# Shaping a nanobody against a tail assembly chaperone

The surface this nanobody covers on its target, a tail assembly chaperone, is mostly helical. It mixes leucine, valine, methionine and aromatic side chains with polar and acidic ones.

Target sequence: MREFTTSAKVAQQAGDGNKLPDVKFKLDKVEMTCRAPKDAQLAYLVAAASTSRTQEDQVAAVLDFFEQTLDPMSLRVFRKRLLDTDDEFDFSDAMGIFTHVVEEWSARPTGSGSDS

Starting nanobody: QVQLVESGGGLVQPGGSLRLSCAASGSFFGLYIHGWYRQAPGKQRELVAHITYGDRTKYADSVKGRFTISRDNAKNTVYLQMNSLKPEDTAVYYCNERFLLARILRGYSSSGLDSWGQGTQVTVSS

This is the structural model for those sequences.
Amino acid sequence: MREFTTSAKVAQQAGDGNKLPDVKFKLDKVEMTCRAPKDAQLAYLVAAASTSRTQEDQVAAVLDFFEQTLDPMSLRVFRKRLLDTDDEFDFSDAMGIFTHVVEEWSARPTGSGSDS
Amino acid sequence: QVQLVESGGGLVQPGGSLRLSCAASGSFFGLYIHGWYRQAPGKQRELVAHITYGDRTKYADSVKGRFTISRDNAKNTVYLQMNSLKPEDTAVYYCNERFLLARILRGYSSSGLDSWGQGTQVTVSS
Repeated sequence: MREFTTSAKVAQQAGDGNKLPDVKFKLDKVEMTCRAPKDAQLAYLVAAASTSRTQEDQVAAVLDFFEQTLDPMSLRVFRKRLLDTDDEFDFSDAMGIFTHVVEEWSARPTGSGSDS
Repeated sequence: QVQLVESGGGLVQPGGSLRLSCAASGSFFGLYIHGWYRQAPGKQRELVAHITYGDRTKYADSVKGRFTISRDNAKNTVYLQMNSLKPEDTAVYYCNERFLLARILRGYSSSGLDSWGQGTQVTVSS
């Protein structure tokens, strides 16, 4: 039986220093945090969303993104507001936040000198 | 499968204007970046402009101030308004759709995450 160890040292030599940062933003006056996903979470999010062409599938992909990336306090605030019939915060606002967070992460240098 | 259909190309004199349209058969919900690229004979395809959710835009330096990209989510259509056209703008113009999260996967292959239209010819000559 092969044993696999979940030590960070086993995975460290390949890409340790290239992690995405947490993204902070304000929802009105409340500070919110999206925590950087690990590679496995990002792979799941991309795989699920890359084949999603219906509006229902895209909504699910965005909600799953926030379920995985918002810290626990931020997620409670996000859900409470999004699901409150009397709150003006709606899914279009969530889409704006999603776009912002992804653009913040995509601005990171990645060795782009290899394209051309 | 999304299909992208460009229209609005044609022949125009220098200084003239054209408006390109790109209709998509799928939903424009906010997971996708849309862009216009162009390719002149003998040259590589180049970015002209792109737009994301919330109308965030980026333009090639050669078209800034003359071209405007916009998007109508209700009609699933992306537009490129081209003003003050020059002979150097002569090219086949292509509409492109790219999955937004693919922008942060540079360490993985992004091949196959783009959709392209068939292209529309724009010719600027007297």

Numbering is sequential along each chain, with no antibody scheme applied. All structures and outcomes here come from computation, not from experiment. Each candidate changes the nanobody and is compared with the reference, the best design so far. The first reference is the starting nanobody, which has no reliably modelled pose.

## Candidate 1

Problem: After G30L in CDR1, does predicted binding go down?

Solution: No, it goes up instead, and this candidate becomes the reference. A pose now emerges, with binder L30 against target Q58, V59 and M95. Glycine has no side chain, so the added hydrophobic surface probably helps the loop settle at this stage.

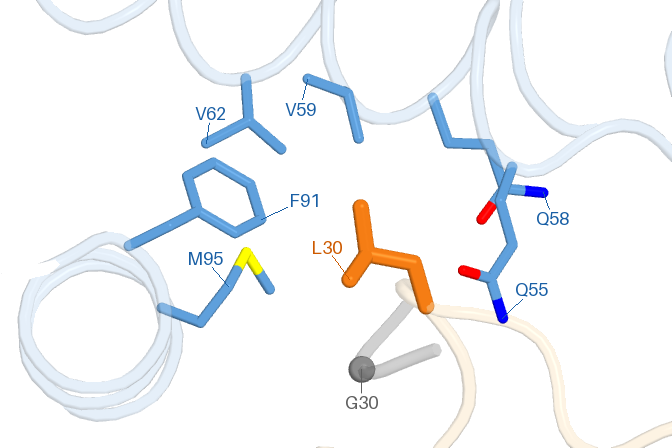
G30L near target Q58, V59 and M95, with the old residue gray, the new one orange and the target's residues blue. The close-ups each come from a single predicted structure, whose polar contacts are dashed; only those that persist from model to model count as bonds in the text.

## Candidate 2

Problem: Will the target be bound less tightly, in the model, after F28Y, Y53S, L100I and L101A?

Solution: No, more tightly, and all four changes carry forward. The pose shifts. Where binder F28 only brushed target Q55, Y28 lies against Q55, V59 and M95 and makes a backbone hydrogen bond to Q58. In CDR2, binder position 53 moves from target F91 and M95 to T99.

In CDR3, I100 extends leucine's contact with target F98 to T99 and V102, while A101 loosens the hold on target L45 and V102. No single change can be credited.

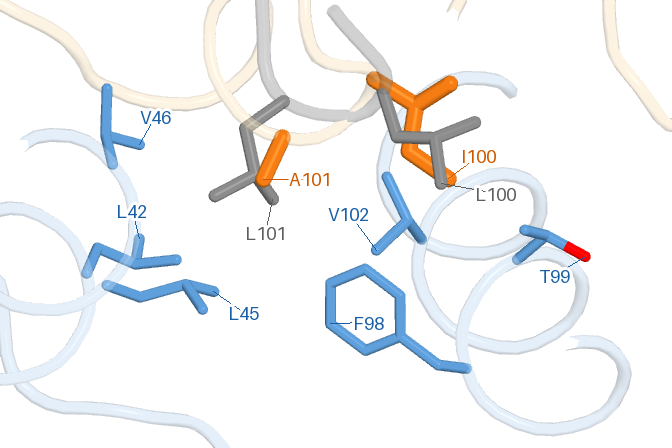
L100I and L101A among target L45, F98, T99 and V102.

## Candidate 3

Problem: Would the reversal L30G be predicted to mature affinity?

Solution: No, predicted affinity stays about flat, and the reference keeps L30. Glycine gives up the contact with target M95 and only grazes T99. The leucine that helped earlier seems dispensable now, perhaps because other residues hold the shifted pose.

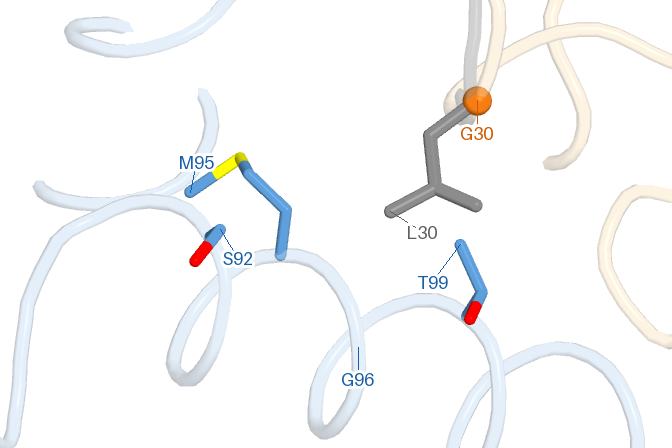
L30G beside target M95 and T99.

## Candidate 4

Problem: Are R98E and I104L, both in CDR3, predicted to strengthen or weaken binding?

Solution: They are predicted to strengthen it, and both join the reference. Binder position 98 has no lasting target contact in either form. L104 keeps isoleucine's hydrophobic contacts with target L42 and W105 but leaves S106. Elsewhere, target E103 trades a hydrogen bond with the binder's G54 backbone for a salt bridge with R56. These contacts do not reveal which change helps.

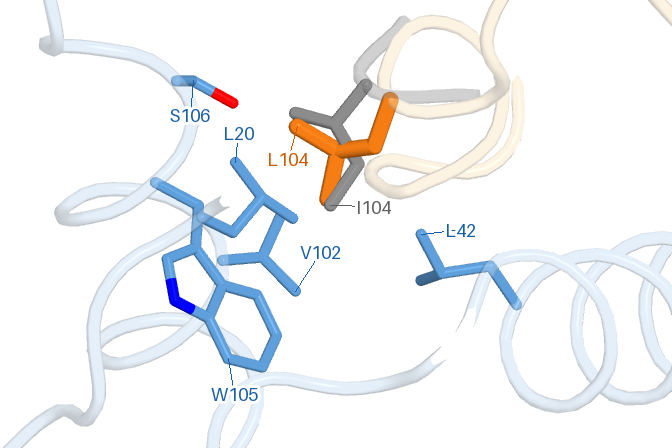
I104L near target L42, W105 and S106.

## Candidate 5

Problem: After G26T, S27Q, L30V and R56W, does predicted binding go down?

Solution: Yes, steeply, so the reference stands. Binder W56 rests on target G96 and cannot replace arginine's salt bridge with E103. In a shifted pose, V30 moves from target M95 and T99 to F91. T26 bonds to target Q55 in place of Q58, while Q27 retains the backbone bond to Q55.

Binder Y28 also loses target M95 and its backbone bond to Q58. The displaced CDR1 and the lost charge pair may both contribute.

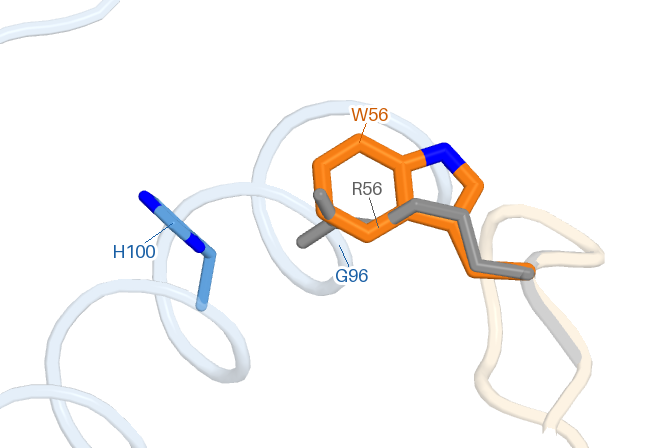
R56W near target G96 and H100, with the old binder laid onto the new pose.

## Candidate 6

Problem: Will the target be bound less tightly, in the model, after Y28K in CDR1?

Solution: Yes, far less tightly, and Y28 stays. The tyrosine lay against target Q55, V59 and M95, with its backbone bonded to Q58. With lysine, no dependable pose is found. A flexible, charged chain is probably a poor substitute for a ring on this partly hydrophobic patch.

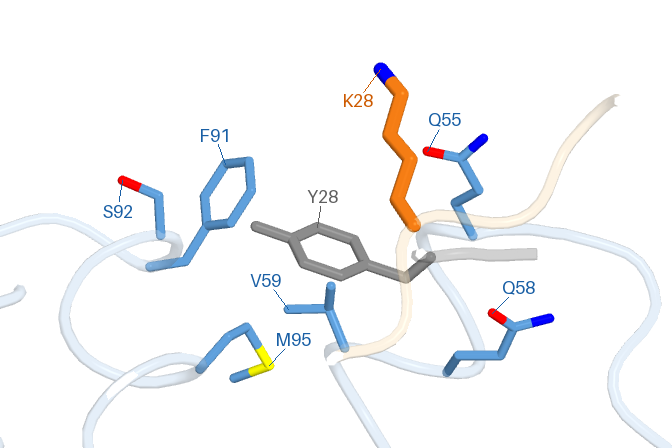
Y28K near target Q55, Q58, V59 and M95, with the variant laid onto the earlier pose.

## Candidate 7

Problem: Would G112D and L113I in CDR3 be predicted to mature affinity?

Solution: Yes, predicted affinity improves, and both changes enter the reference. Binder position 112 makes no persistent target contact before or after, and I113 loses leucine's contact with target S50. The contacts do not explain the gain, though an effect on loop shape is possible.

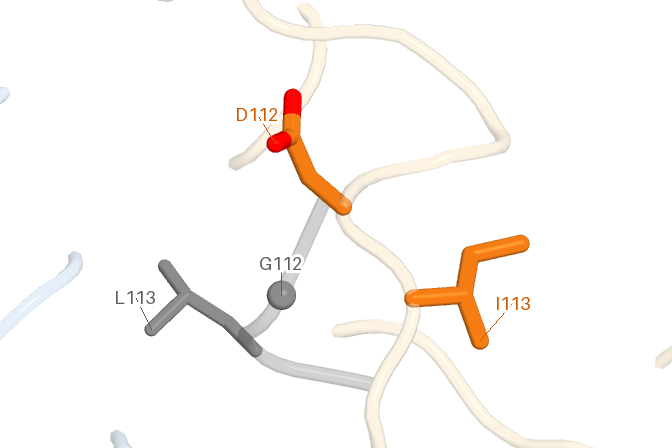
G112D and L113I, with the old binder laid onto the new pose and no target residue close enough to draw.

## Candidate 8

Problem: Are G26S and L30H in CDR1 predicted to strengthen or weaken binding?

Solution: They are predicted to weaken it greatly, and neither is kept. Binder G26 only skimmed the target, whereas S26 hydrogen-bonds to target Q55. H30 exchanges leucine's packing against target M95 and T99 for contact with S92 and a backbone bond to T99.

The pose shifts, and binder Y28 again loses target Q58 and M95. The new hydrogen bonds apparently do not compensate.

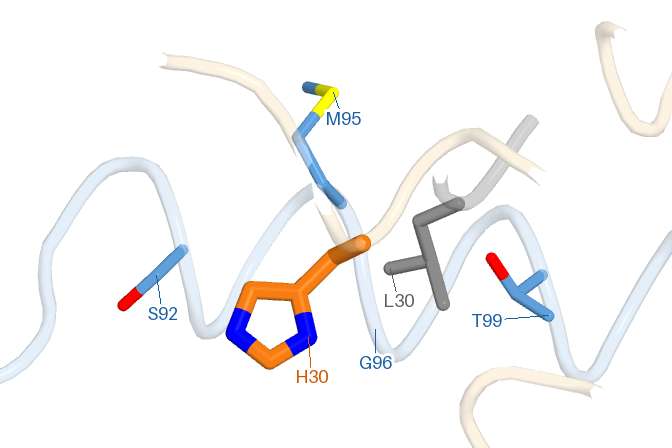
L30H near target S92, M95 and T99.

## Candidate 9

Problem: After Y28S and S53Q, does predicted binding go down?

Solution: Yes, sharply, and the reference is unchanged. Binder S28 hydrogen-bonds to target Q58 but no longer covers V59 and M95, and the pose moves. Q53, like the serine before it, hardly meets target T99. The missing ring is the likelier cause, given Y28K, although the paired changes leave this unproven.

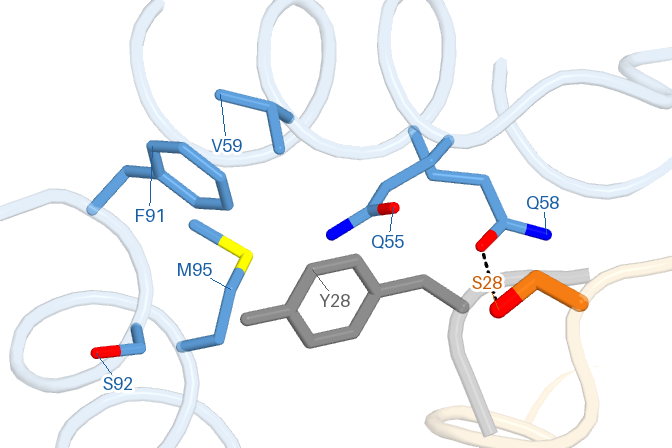
Y28S near target Q58, V59 and M95.

## Candidate 10

Problem: Will the target be bound less tightly, in the model, after K58N in CDR2?

Solution: No, about equally tightly, so the reference keeps K58. The lysine has no stable target contact, and asparagine only brushes target S116 at the chain's end. This position seems to contribute little.

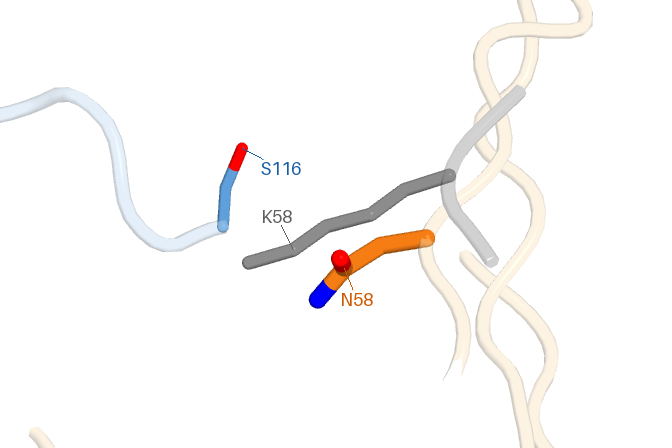
K58N and target S116.

## Candidate 11

Problem: Would S53G and I100Y be predicted to mature affinity?

Solution: No, predicted affinity hardly moves, and neither is adopted. Binder position 53 remains at the fringe of target T99. Y100 keeps target V102 but swaps F98 and T99 for E103 and S106, adding a hydrogen bond to E103. The hydrophobic contacts lost and the polar ones gained may roughly cancel.

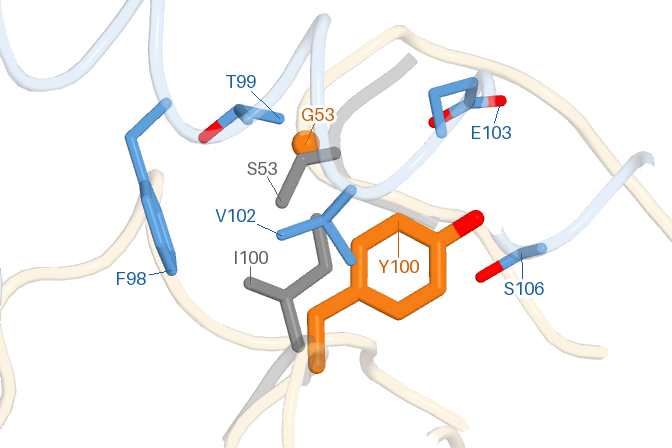
I100Y and S53G near target F98, T99, V102, E103 and S106.

## Candidate 12

Problem: Are S27Y, L31I, A102K and L104F predicted to strengthen or weaken binding?

Solution: They are predicted to weaken it severely, and all are discarded. Binder Y27 loses the backbone bond to target Q55, and I31 loses Q58 while keeping V62, M95 and F98.

Binder A102 only grazed target V46, whereas K102 meets A49 and brings its positive charge near R53, where repulsion is plausible. F104 adds target L45 and V102 to leucine's contacts, but the pose shifts. The blame cannot be divided among the changes.

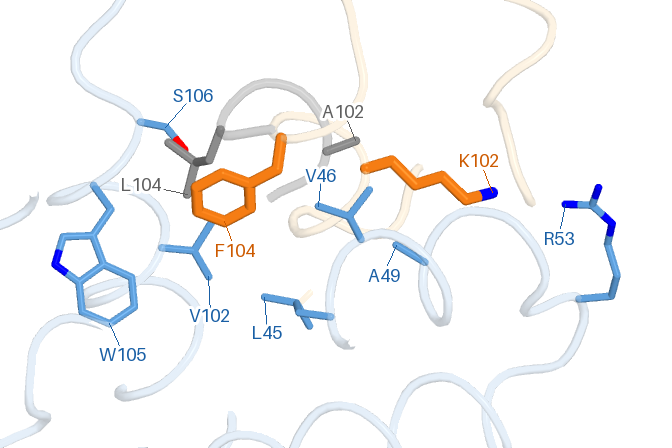
L104F and A102K near target L45, A49, R53, V102 and W105.

## Candidate 13

Problem: After Y28L, does predicted binding go down?

Solution: Yes, it goes down, so tyrosine remains. Binder L28 preserves the backbone bond to target Q58 and touches Q55, but gives up V59 and M95. Binder L30 and L31 lose contacts too. Hydrophobicity alone appears insufficient here, and the ring's reach and flat shape probably matter.

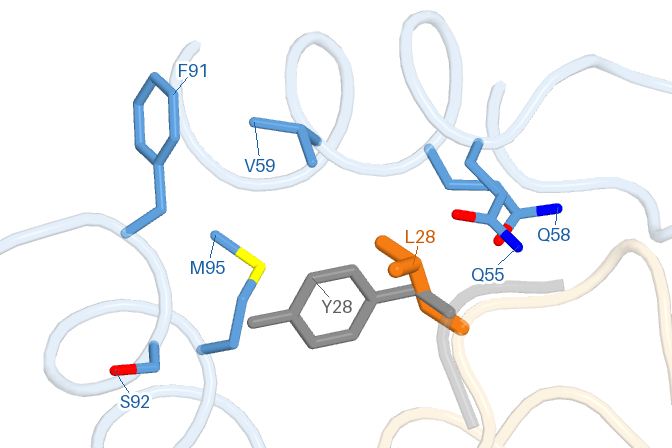
Y28L near target Q55, Q58, V59 and M95.

## Candidate 14

Problem: Will the target be bound less tightly, in the model, after S27N and L105M?

Solution: Yes, much less tightly, and the reference holds. In CDR1, N27 keeps the backbone bond to target Q55. In CDR3, L105 sat against target L42, A43 and V46, whereas M105 retains only V46. Branched leucine may fit this patch better, but the pose also shifts, and neither change is tested alone.

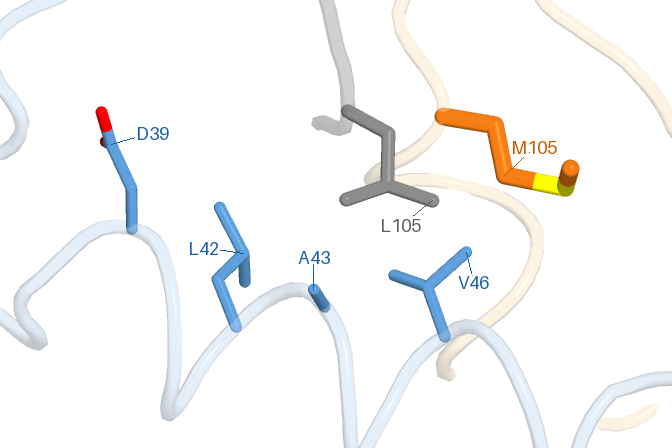
L105M near target L42, A43 and V46.

## Candidate 15

Problem: Would G54D in CDR2 be predicted to mature affinity?

Solution: No, it erodes predicted affinity, and glycine stays. In the current reference, the backbone of binder G54 hydrogen-bonds to target E103. Aspartate presses a negative charge against that glutamate, and the bonds to it from both position 54 and binder T52 disappear. Charge repulsion is the likely reason.

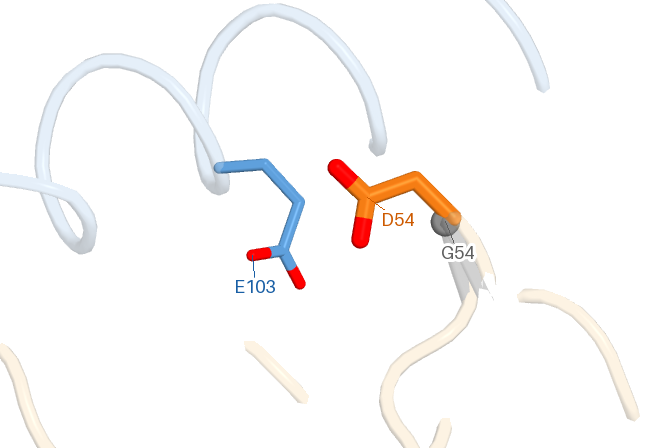
G54D beside target E103.

## Candidate 16

Problem: Is I100A in CDR3 predicted to strengthen or weaken binding?

Solution: Neither, as predicted binding stays about the same, and the reference keeps I100. Alanine gives up target F98 and T99 and scarcely reaches V102, while binder A102 gains contact with target V46. Together with the tyrosine candidate, this suggests a tolerant position, however well packed isoleucine looks.

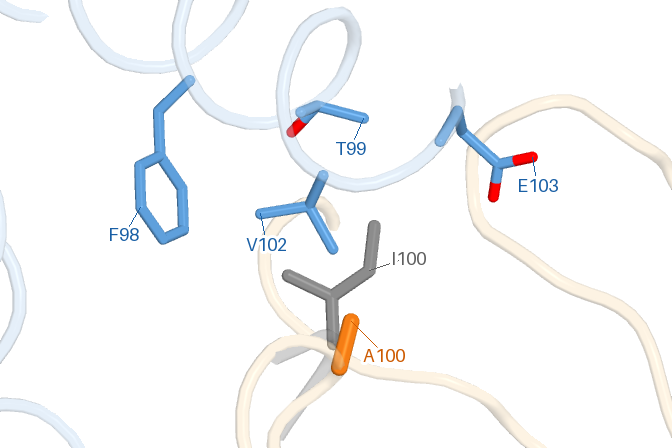
I100A near target F98, T99 and V102.

## Candidate 17

Problem: After Y32F, T52K, E97V and L104F, does predicted binding go down?

Solution: Yes, by a wide margin, and none is retained. In the reference, binder Y32 touches target Q58, T52 hydrogen-bonds to E103, and L104 rests on L42 and W105, while binder E97 makes no regular contact. The candidate has no trustworthy pose, so contacts cannot identify the cause. L104F also appears in candidate 12, but never alone.

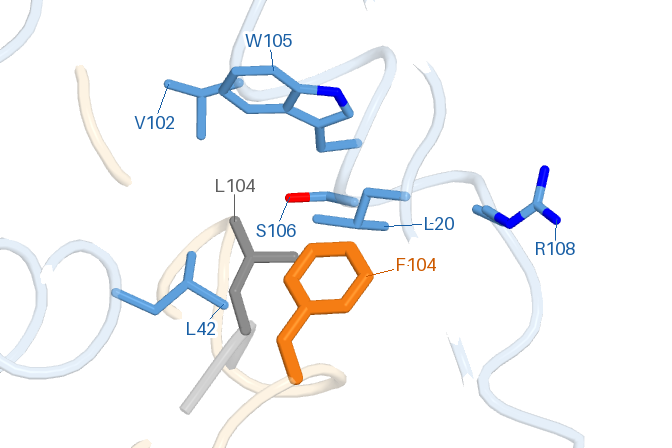
L104F near target L42, V102 and W105.

## Candidate 18

Problem: Will the target be bound less tightly, in the model, after F99L in CDR3?

Solution: Yes, far less tightly, so F99 stays. The binder's phenylalanine spans target L45, V46, A49 and F98, while leucine reaches only V46 and A49. Neighbouring binder I100 also loses target F98 and T99. The large ring probably fills this hydrophobic site in a way leucine cannot.

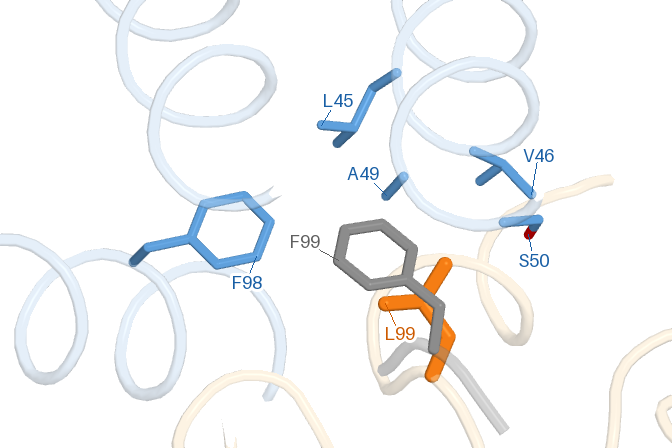
F99L among target L45, V46, A49 and F98.

## What the predictions favor

The best design overall is candidate 7, carrying F28Y, G30L, Y53S, R98E, L100I, L101A, I104L, G112D and L113I. Its interface is confidently modelled, and its predicted binding is far better than at the start.

Final nanobody: QVQLVESGGGLVQPGGSLRLSCAASGSYFLLYIHGWYRQAPGKQRELVAHITSGDRTKYADSVKGRFTISRDNAKNTVYLQMNSLKPEDTAVYYCNEEFIAARLLRGYSSSDIDSWGQGTQVTVSS

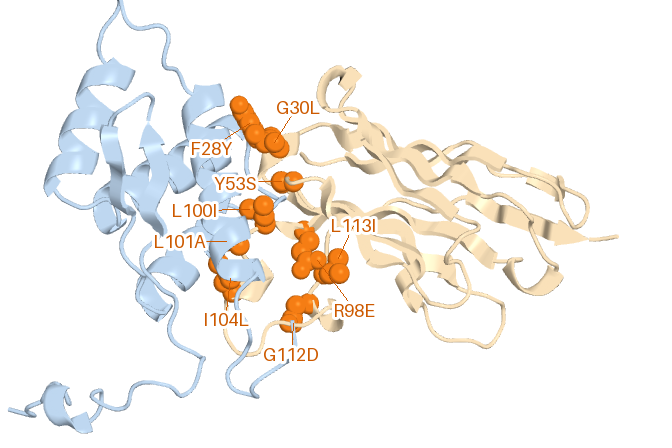
The final complex, with the target pale blue, the binder pale orange and the side chains that differ from the start shown as orange spheres.

The predictions favor two aromatic anchors on the binder: Y28 over target V59 and M95, and F99 against target L45, V46, A49 and F98. Leucine falls short at both. Around them, binder L31 covers target V62, M95 and F98, while L104 and L105 cover the patch around target L42, though these leucines are changed only in combinations.

Polar contacts complete the modelled interface. The backbones of binder S27 and Y28 bond to target Q55 and Q58, binder T52 and G54 bond to target E103, and binder R106 pairs with target D39. Binder positions 58 and 100 appear tolerant, and position 30 accepts glycine once the pose is established.

The predictions argue against losing either ring, placing an acid beside target E103, and combining changes that pull CDR1 away from target Q58 and M95. A positive charge near target R53 is also suspect, on weaker evidence.